We start with an antibody Fv that sits against a bacterial four helix bundle protein. Its heavy-chain loops lie across the target's helices, while its light-chain loops cover a neighbouring loop of the bundle.

Here is the target: MDDLRGRTKRLALNVIRFVGQLPGSMEGRIIGRQVLRSATSVGAHYRECRHSRSRAEFRSKLGLALQELEETLYWLELLKESKVSAGPGLEALMNECDELIAILIACIKTTKQSGKA

And here is the starting design: VH: QVQLQQSGPRLVRPSQTLSLTCAISGDSISKSGVFLSWIRQSPSRGLEWLGRTYLSYKWRNDYAVSVKSRITVNPDTSRNQFTLQLNSVTPEDTALYYCARERYDYRRGSGENSFYWGQGTLVTVSS VL: QSALTQPASVSGSPGQSITISCTGTSSDVGRYSLVNWYQQHPDKAPKVLLYEVSKRPSGVSSRFSGSKSGNTASLTISGLQAEDQADYHCSSYADNTVGVFGGGTKLTVL

In silico complex, binder last:
Amino acid sequence: MDDLRGRTKRLALNVIRFVGQLPGSMEGRIIGRQVLRSATSVGAHYRECRHSRSRAEFRSKLGLALQELEETLYWLELLKESKVSAGPGLEALMNECDELIAILIACIKTTKQSGKA
Amino acid sequence: QVQLQQSGPRLVRPSQTLSLTCAISGDSISKSGVFLSWIRQSPSRGLEWLGRTYLSYKWRNDYAVSVKSRITVNPDTSRNQFTLQLNSVTPEDTALYYCARERYDYRRGSGENSFYWGQGTLVTVSS
Amino acid sequence: QSALTQPASVSGSPGQSITISCTGTSSDVGRYSLVNWYQQHPDKAPKVLLYEVSKRPSGVSSRFSGSKSGNTASLTISGLQAEDQADYHCSSYADNTVGVFGGGTKLTVL
Repeated sequence: MDDLRGRTKRLALNVIRFVGQLPGSMEGRIIGRQVLRSATSVGAHYRECRHSRSRAEFRSKLGLALQELEETLYWLELLKESKVSAGPGLEALMNECDELIAILIACIKTTKQSGKA
Repeated sequence: QVQLQQSGPRLVRPSQTLSLTCAISGDSISKSGVFLSWIRQSPSRGLEWLGRTYLSYKWRNDYAVSVKSRITVNPDTSRNQFTLQLNSVTPEDTALYYCARERYDYRRGSGENSFYWGQGTLVTVSS
Repeated sequence: QSALTQPASVSGSPGQSITISCTGTSSDVGRYSLVNWYQQHPDKAPKVLLYEVSKRPSGVSSRFSGSKSGNTASLTISGLQAEDQADYHCSSYADNTVGVFGGGTKLTVL
């Protein structure tokens, strides 16, 4: 499994590059700003969770990263469905978001189950 | 180093199903960022994109509107290949059929993207 | 027929530059920056020359360049060589499909 610190940073860098290719229309600029903010926040929250003092704090901070990731996927879906953007690059970003969402959910579950044991 | 090898019958009767296989060597089809397509070429219509399959959490398909009711593109991960099935063919489906693989690699940037086509299979639909 | 319009033929002399146009609509070439260019020699599969309007895969000469303005994409071949004689196709994403092609352009090197 790839290092999540590295994967979330790569996602952010790829979204930065992707947003720079969006059309200059109002929709492209506004949604582009939104997805850029949320995508860059995923990794920031993940890095914060690594300094958590408890399992509960870790789950809470990881939940913040998950929220930003869900929001990122939402903005990408809007770009696709509104036809502001298309193509293999957009599909690959959406796929990476889906994979990371699944990974973070599993991490949160594992931390919760370990606490019960 | 990636190679695409096509196989399948060259003659198909009208109303039957056209089935072609594209085997890929040198890289996996189960990677994120890989898009597996079928394209055909005829003198009267030129190049025509038919459909694709790709892995995005689960296997997904996109099909051209003109063939959507008749086409299926399936991956076979155990054999590292993908197939085309086109039902209810007519002589208008006579064409040179190509498979293609596109890879977009976000880890390495755009310089790591790659594009490969199969050798082509001429399929004649005739009685 | 094809959704994208290309000239049927173009010609040029060795060393010259030539440009092949690919005109679509505001629902394809004009909407997305997802234009590909392909070179096809007789009896060969098409080879991708450019993707995403102007990006070159590894191994494609810098003599091939691409641009887009409005609903028209352009392929420019500089320093024309005999081996450039081939058919050239464009494609674009469109609102209802992942690929629509132009009718193709036969390039003759004089």

Every structure and binding outcome we discuss is a computational prediction, with nothing measured. Numbering is sequential along each chain, not by an antibody scheme.

In the middle, target P88 is surrounded by heavy-chain F35 and Y104 and light-chain Y93. Heavy-chain Y106 lies against target N14, G89 and A92, and light-chain Y32 covers target S85 and A86.

Our first mutant combines heavy-chain Y57K and S110Y, and as far as predicted binding goes, the pair is beneficial. Heavy-chain 57 gives up a backbone hydrogen bond to target N95 and contact with A102, but its new positive charge pairs with target D98. Heavy-chain 110, previously without a steady partner, now rests on target P88. Either could explain the gain, and both enter the parent sequence, the design we build on.

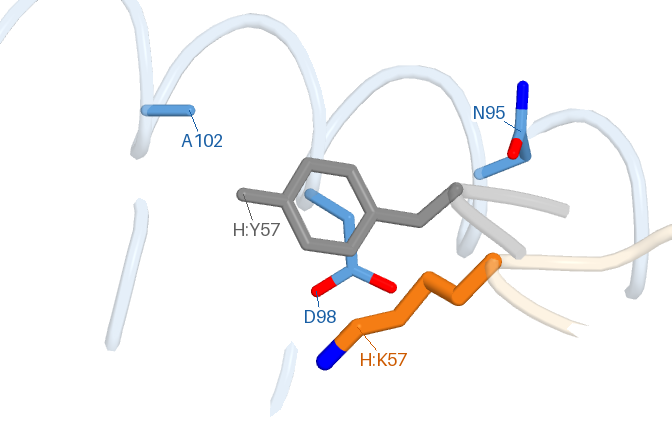
Heavy-chain Y57K near target N95, D98 and A102, with the old side chain gray, the new one orange and target residues blue. In every panel, a dashed line is a polar contact in that particular model; the description keeps to bonds found in a majority of the models.

In the presence of heavy-chain S32K and Y106N and light-chain Y32W, predicted binding appears greatly diminished. Heavy-chain Y106 spans target N14, A92, L93 and E96; asparagine instead hydrogen-bonds to target N95 and E99, probably a poor trade for a broad ring. Heavy-chain 32 also loses its hydrogen bond to target N95.

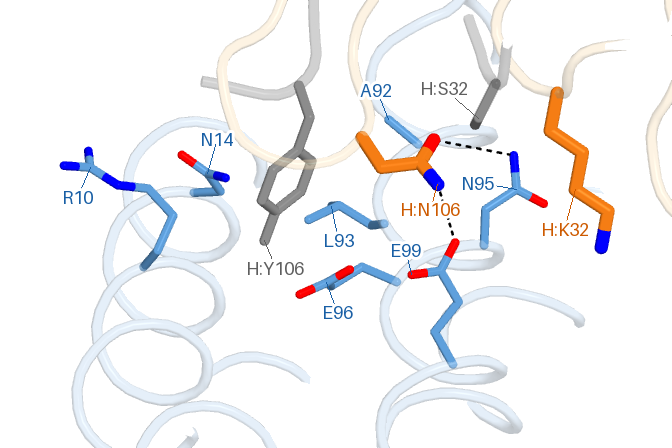
Heavy-chain Y106N and S32K among target residues including N14, A92, N95 and E99.

Per the model, heavy-chain Y54R with light-chain Y32W probably leaves recognition intact. The arginine turns packing against target E91 into a salt bridge, but approaches positive target K80. The tryptophan gains a hydrogen bond to target K83's backbone as light-chain R31 loses one. These trades may cancel, and the parent sequence stays.

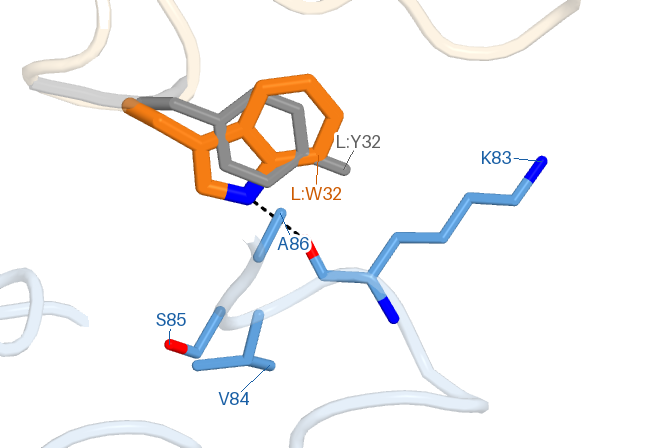
Light-chain Y32W beside target K83 through A86.

Heavy-chain Y104M with light-chain L34Y and D95Q is expected to leave the antibody less able to bind. Methionine keeps target P88 and G89 but exchanges A92 for R17, and glutamine only grazes target K83. The pose shifts, and heavy-chain Y106 loses its hydrogen bonds to target N14. New bonds from light-chain Y34 to target S85 and A86 apparently fail to compensate.

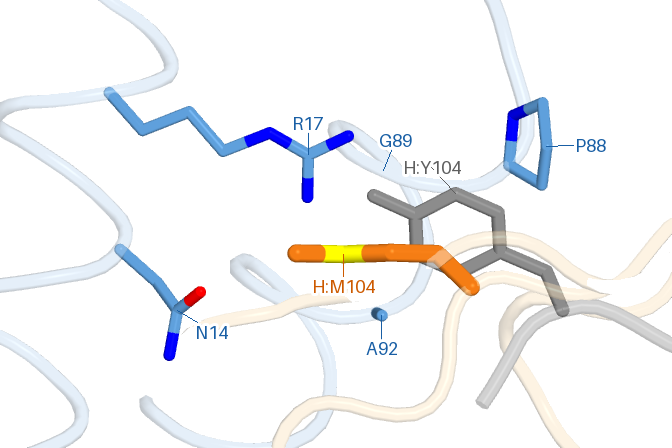
Heavy-chain Y104M with target N14, R17, P88, G89 and A92.

The status of light-chain R31G with G99E: predicted affinity far below the parent sequence. Glycine removes the arginine that hydrogen-bonds to target K83's backbone, while glutamate adds charge at a position without steady contact. No reliable pose emerges, so the cause stays uncertain.

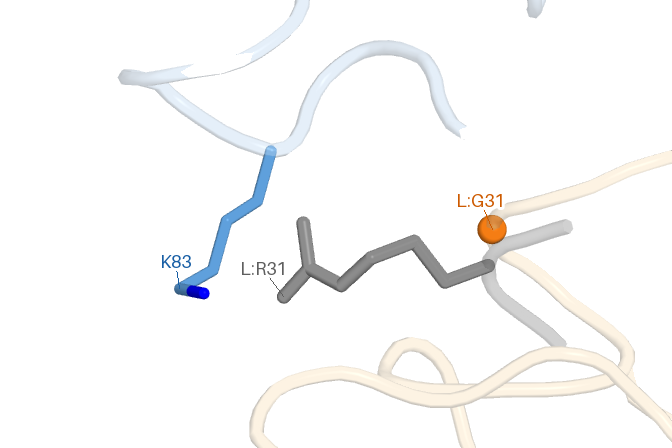
Light-chain R31G beside target K83.

For predicted binding, heavy-chain Y110F with light-chain Y32V and N96D is strongly detrimental. Phenylalanine preserves the ring that meets target P88, whereas valine removes the one covering target S85 and A86. That makes valine a suspect, though the model cannot place this mutant with confidence.

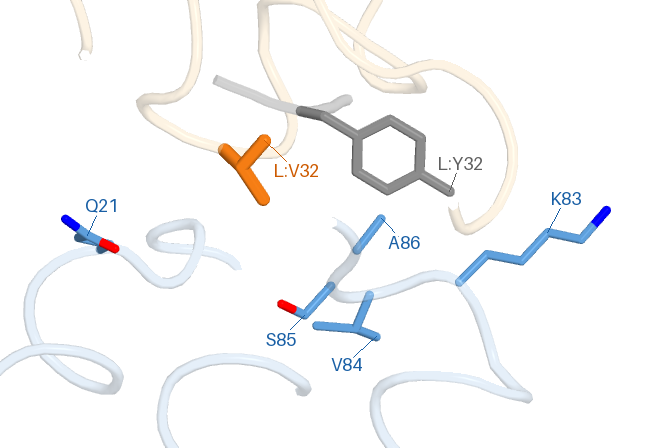
Light-chain Y32V with target Q21 and K83 through A86.

With heavy-chain V34S and R103G and light-chain D95I present, modelled binding appears enhanced. Isoleucine lies against target K83, as aspartate does; the serine has no steady contact, and the glycine just brushes target P88. The pose shifts, perhaps because glycine loosens its loop. Heavy-chain F35 gains target G87 and heavy-chain S56 hydrogen-bonds to target E91, although heavy-chain Y106 loses its bonds to target N14. We cannot apportion credit, and all three changes join the parent sequence.

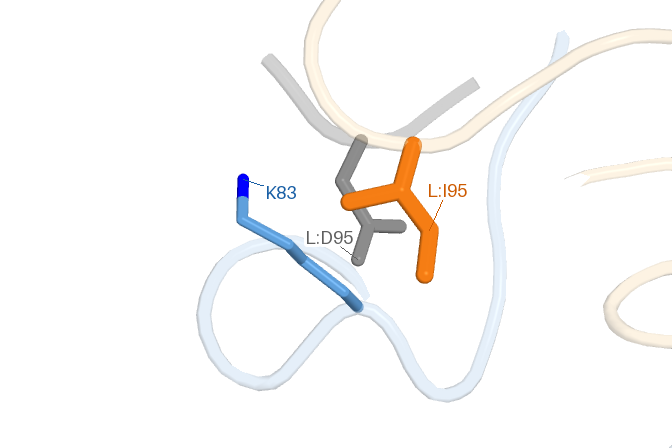
Light-chain D95I beside target K83.

According to the model, heavy-chain R107W, R108E and G111W probably impair recognition. Heavy-chain W111 gains packing on target N14, G89, A92 and L93, but loses glycine's backbone bond to N14. The other two positions let go of target R10, and heavy-chain Y110 leaves target L13. The extra bulk may unsettle this loop.

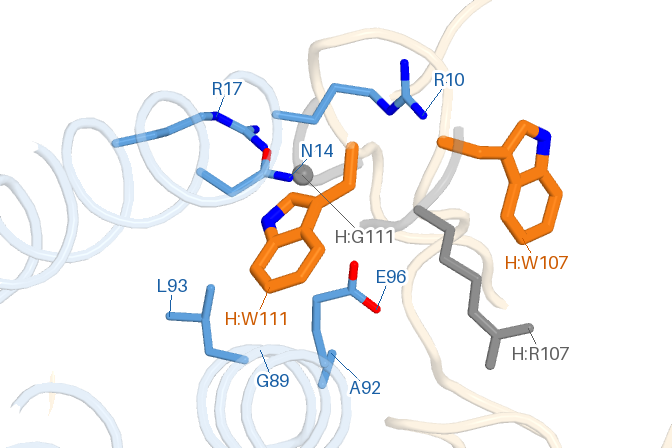
Heavy-chain G111W and R107W among target residues including R10, N14, R17 and L93.

The heavy-chain E102V, Y110P and N113L mutant is predicted to be far less able to bind. In the parent sequence, the glutamate meets target P88 and the tyrosine meets target L13. Proline removes that ring and may distort the loop, but we have no dependable pose to check.

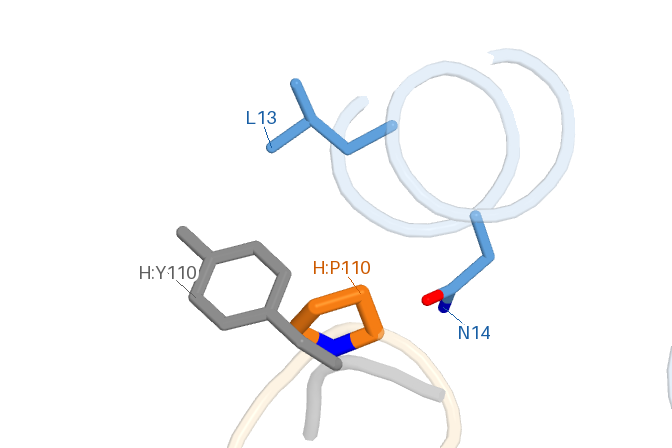
Heavy-chain Y110P, laid onto the parent sequence's pose, near target L13 and N14.

For heavy-chain F35Y, D105K and Y110D, computed affinity is diminished versus the parent sequence. The tyrosine hydrogen-bonds to target G87's backbone but leaves E91. The aspartate exchanges packing on target L13 for a salt bridge with R17, and the lysine finds no steady partner. New polar bonds may not repay lost packing here.

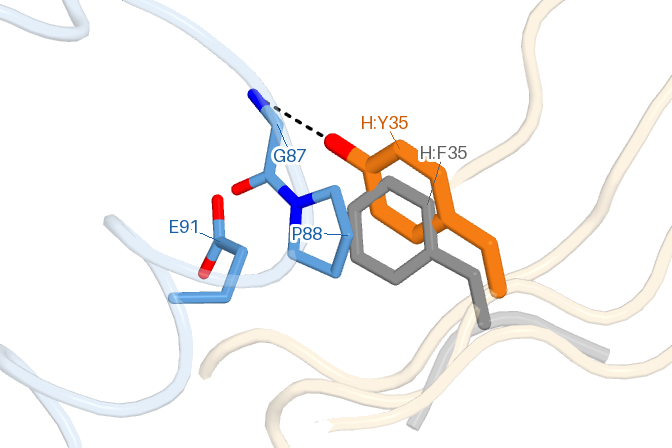
Heavy-chain F35Y with target G87, P88 and E91.

As far as modelled binding goes, heavy-chain R107D with light-chain S33N is detrimental. Aspartate removes a positive charge near target R7 and forms a salt bridge with R10, while asparagine reaches target Q21's backbone. Losses elsewhere may outweigh this: heavy-chain Y110 leaves target L13, heavy-chain G111 loses its bond to target N14, and light-chain Y93 leaves target P88.

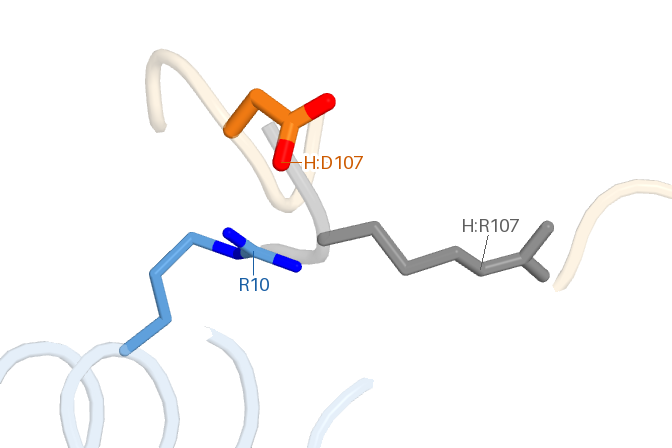
Heavy-chain R107D near target R10, with the old binder laid onto the new pose.

In the presence of heavy-chain F35L, Y104S and R107N, predicted binding appears diminished. Leucine keeps target P88 but drops G87 and E91. Serine only skims the target P88 and G89 that tyrosine covers, and asparagine scarcely reaches target R10. Smaller side chains seem to underfill this surface.

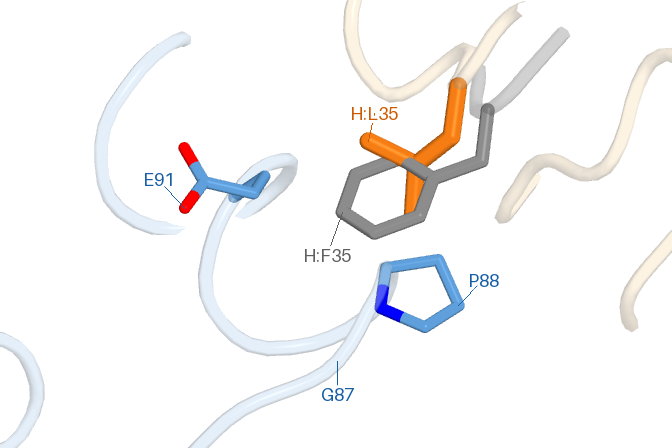
Heavy-chain F35L with target G87, P88 and E91.

Per the model, heavy-chain Y104I and Y106T with light-chain Y32T probably impair recognition severely. Short, branched side chains replace rings covering target P88, the helical patch around A92, and the loop around S85. Lost packing is a plausible cause, though the new pose is unresolved.

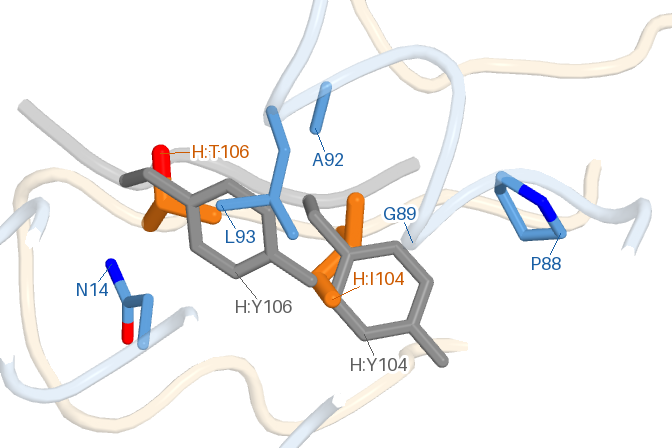
Heavy-chain Y106T and Y104I with target N14, P88, G89, A92 and L93.

Heavy-chain S32Y with Y104L is expected to leave the antibody less able to bind. The new tyrosine still touches target N95 but lacks serine's hydrogen bond, and leucine sits on target A92 instead of P88 and G89. Either loss could matter.

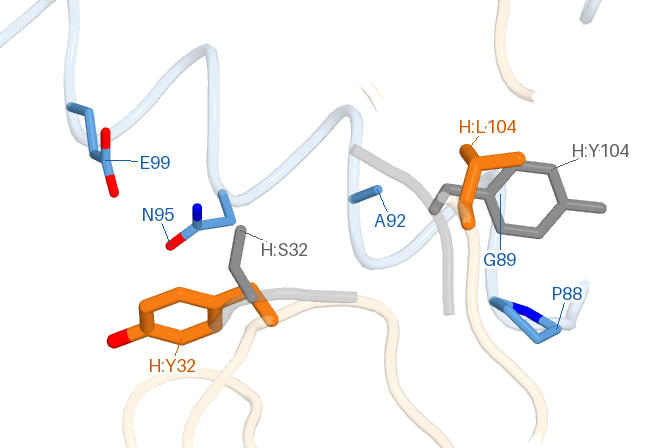
Heavy-chain S32Y and Y104L with target P88, G89, A92, N95 and E99.

The status of heavy-chain S56D and Y104T with light-chain Y32Q: predicted affinity sharply diminished. Aspartate puts negative charge where serine hydrogen-bonds to target E91, possibly repelling it, and the rings over target P88 and S85 disappear. Without a trustworthy pose, this remains inference.

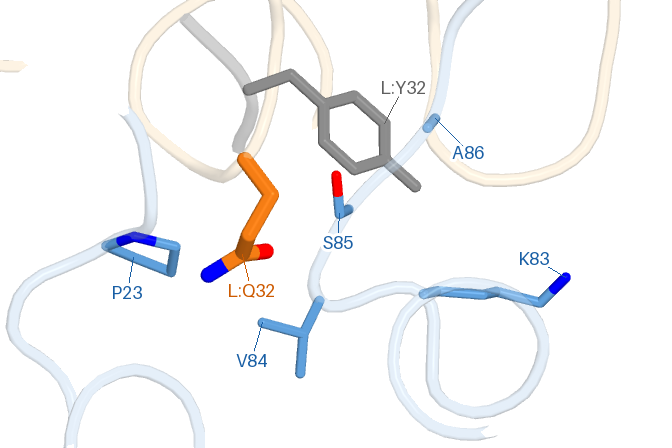
Light-chain Y32Q, laid onto the parent sequence's pose, near target P23 and K83 through A86.

For computed binding, heavy-chain E102H with Y106A is highly detrimental. Histidine loses glutamate's contact with target P88. Alanine leaves tyrosine's patch at target N14, A92 and L93 and meets target C107 in a different pose, suggesting that an anchor has gone.

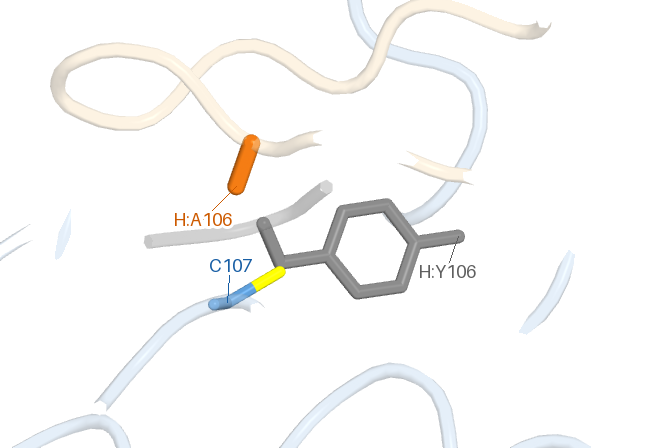
Heavy-chain Y106A near target C107, with the old binder laid onto the new pose.

With heavy-chain R107D and S114I and light-chain S33N present, predicted binding appears enhanced. Asparagine hydrogen-bonds to the backbone of target Q21 and L22, where serine only grazes Q21. Aspartate hardly reaches target R10, and heavy-chain Y104 gains target N14 and A92. Recall that this mutant without heavy-chain S114I falls below the same parent sequence, so isoleucine makes the difference in this combination. It has no steady target contact, so its own contacts cannot tell us why. All three changes are kept.

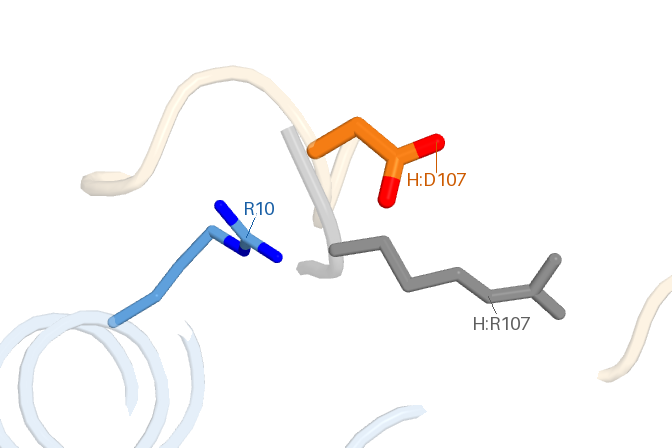
Heavy-chain R107D beside target R10, with the old binder laid onto this mutant's pose.

That gives us the best design overall, with a confidently modelled interface and predicted binding far better than at the start. It carries heavy-chain V34S, Y57K, R103G, R107D, S110Y and S114I, and light-chain S33N and D95I.

Here is its sequence: VH: QVQLQQSGPRLVRPSQTLSLTCAISGDSISKSGSFLSWIRQSPSRGLEWLGRTYLSKKWRNDYAVSVKSRITVNPDTSRNQFTLQLNSVTPEDTALYYCAREGYDYDRGYGENIFYWGQGTLVTVSS VL: QSALTQPASVSGSPGQSITISCTGTSSDVGRYNLVNWYQQHPDKAPKVLLYEVSKRPSGVSSRFSGSKSGNTASLTISGLQAEDQADYHCSSYAINTVGVFGGGTKLTVL

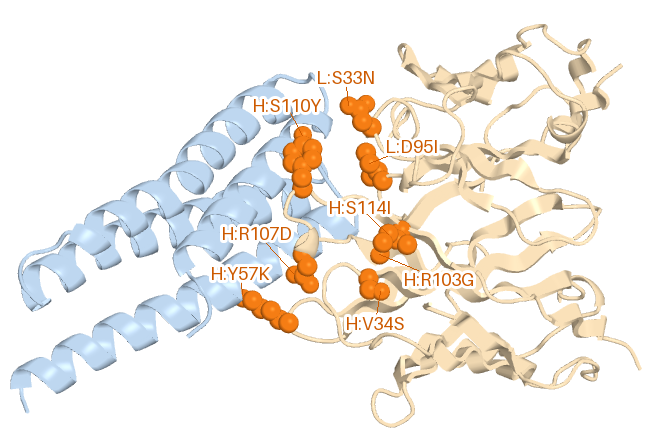
The whole final complex, target pale blue and binder pale orange, with side chains that differ from the start as orange spheres.

So what does this target want? The predictions favor aromatic coverage: heavy-chain F35 and Y104 around target P88, heavy-chain Y106 between target N14 and L93, heavy-chain Y110 on target L13 and R17, and light-chain Y32 and Y93 along the target loop from K83 to G87.

Around those rings, they favor well-placed polar partners. Serines at heavy-chain 32 and 56 reach target N95 and E91, the backbone of heavy-chain G111 meets target N14 and R17, light-chain R31 and N33 hydrogen-bond to target backbone, and light-chain E52 pairs with target R17.

They disfavor shrinking the rings or trading their packing for a new salt bridge or hydrogen bond, though that evidence comes from grouped changes. They also suggest looking beyond the contact surface, since a position such as heavy-chain 114 can decide whether changes at the interface pay off.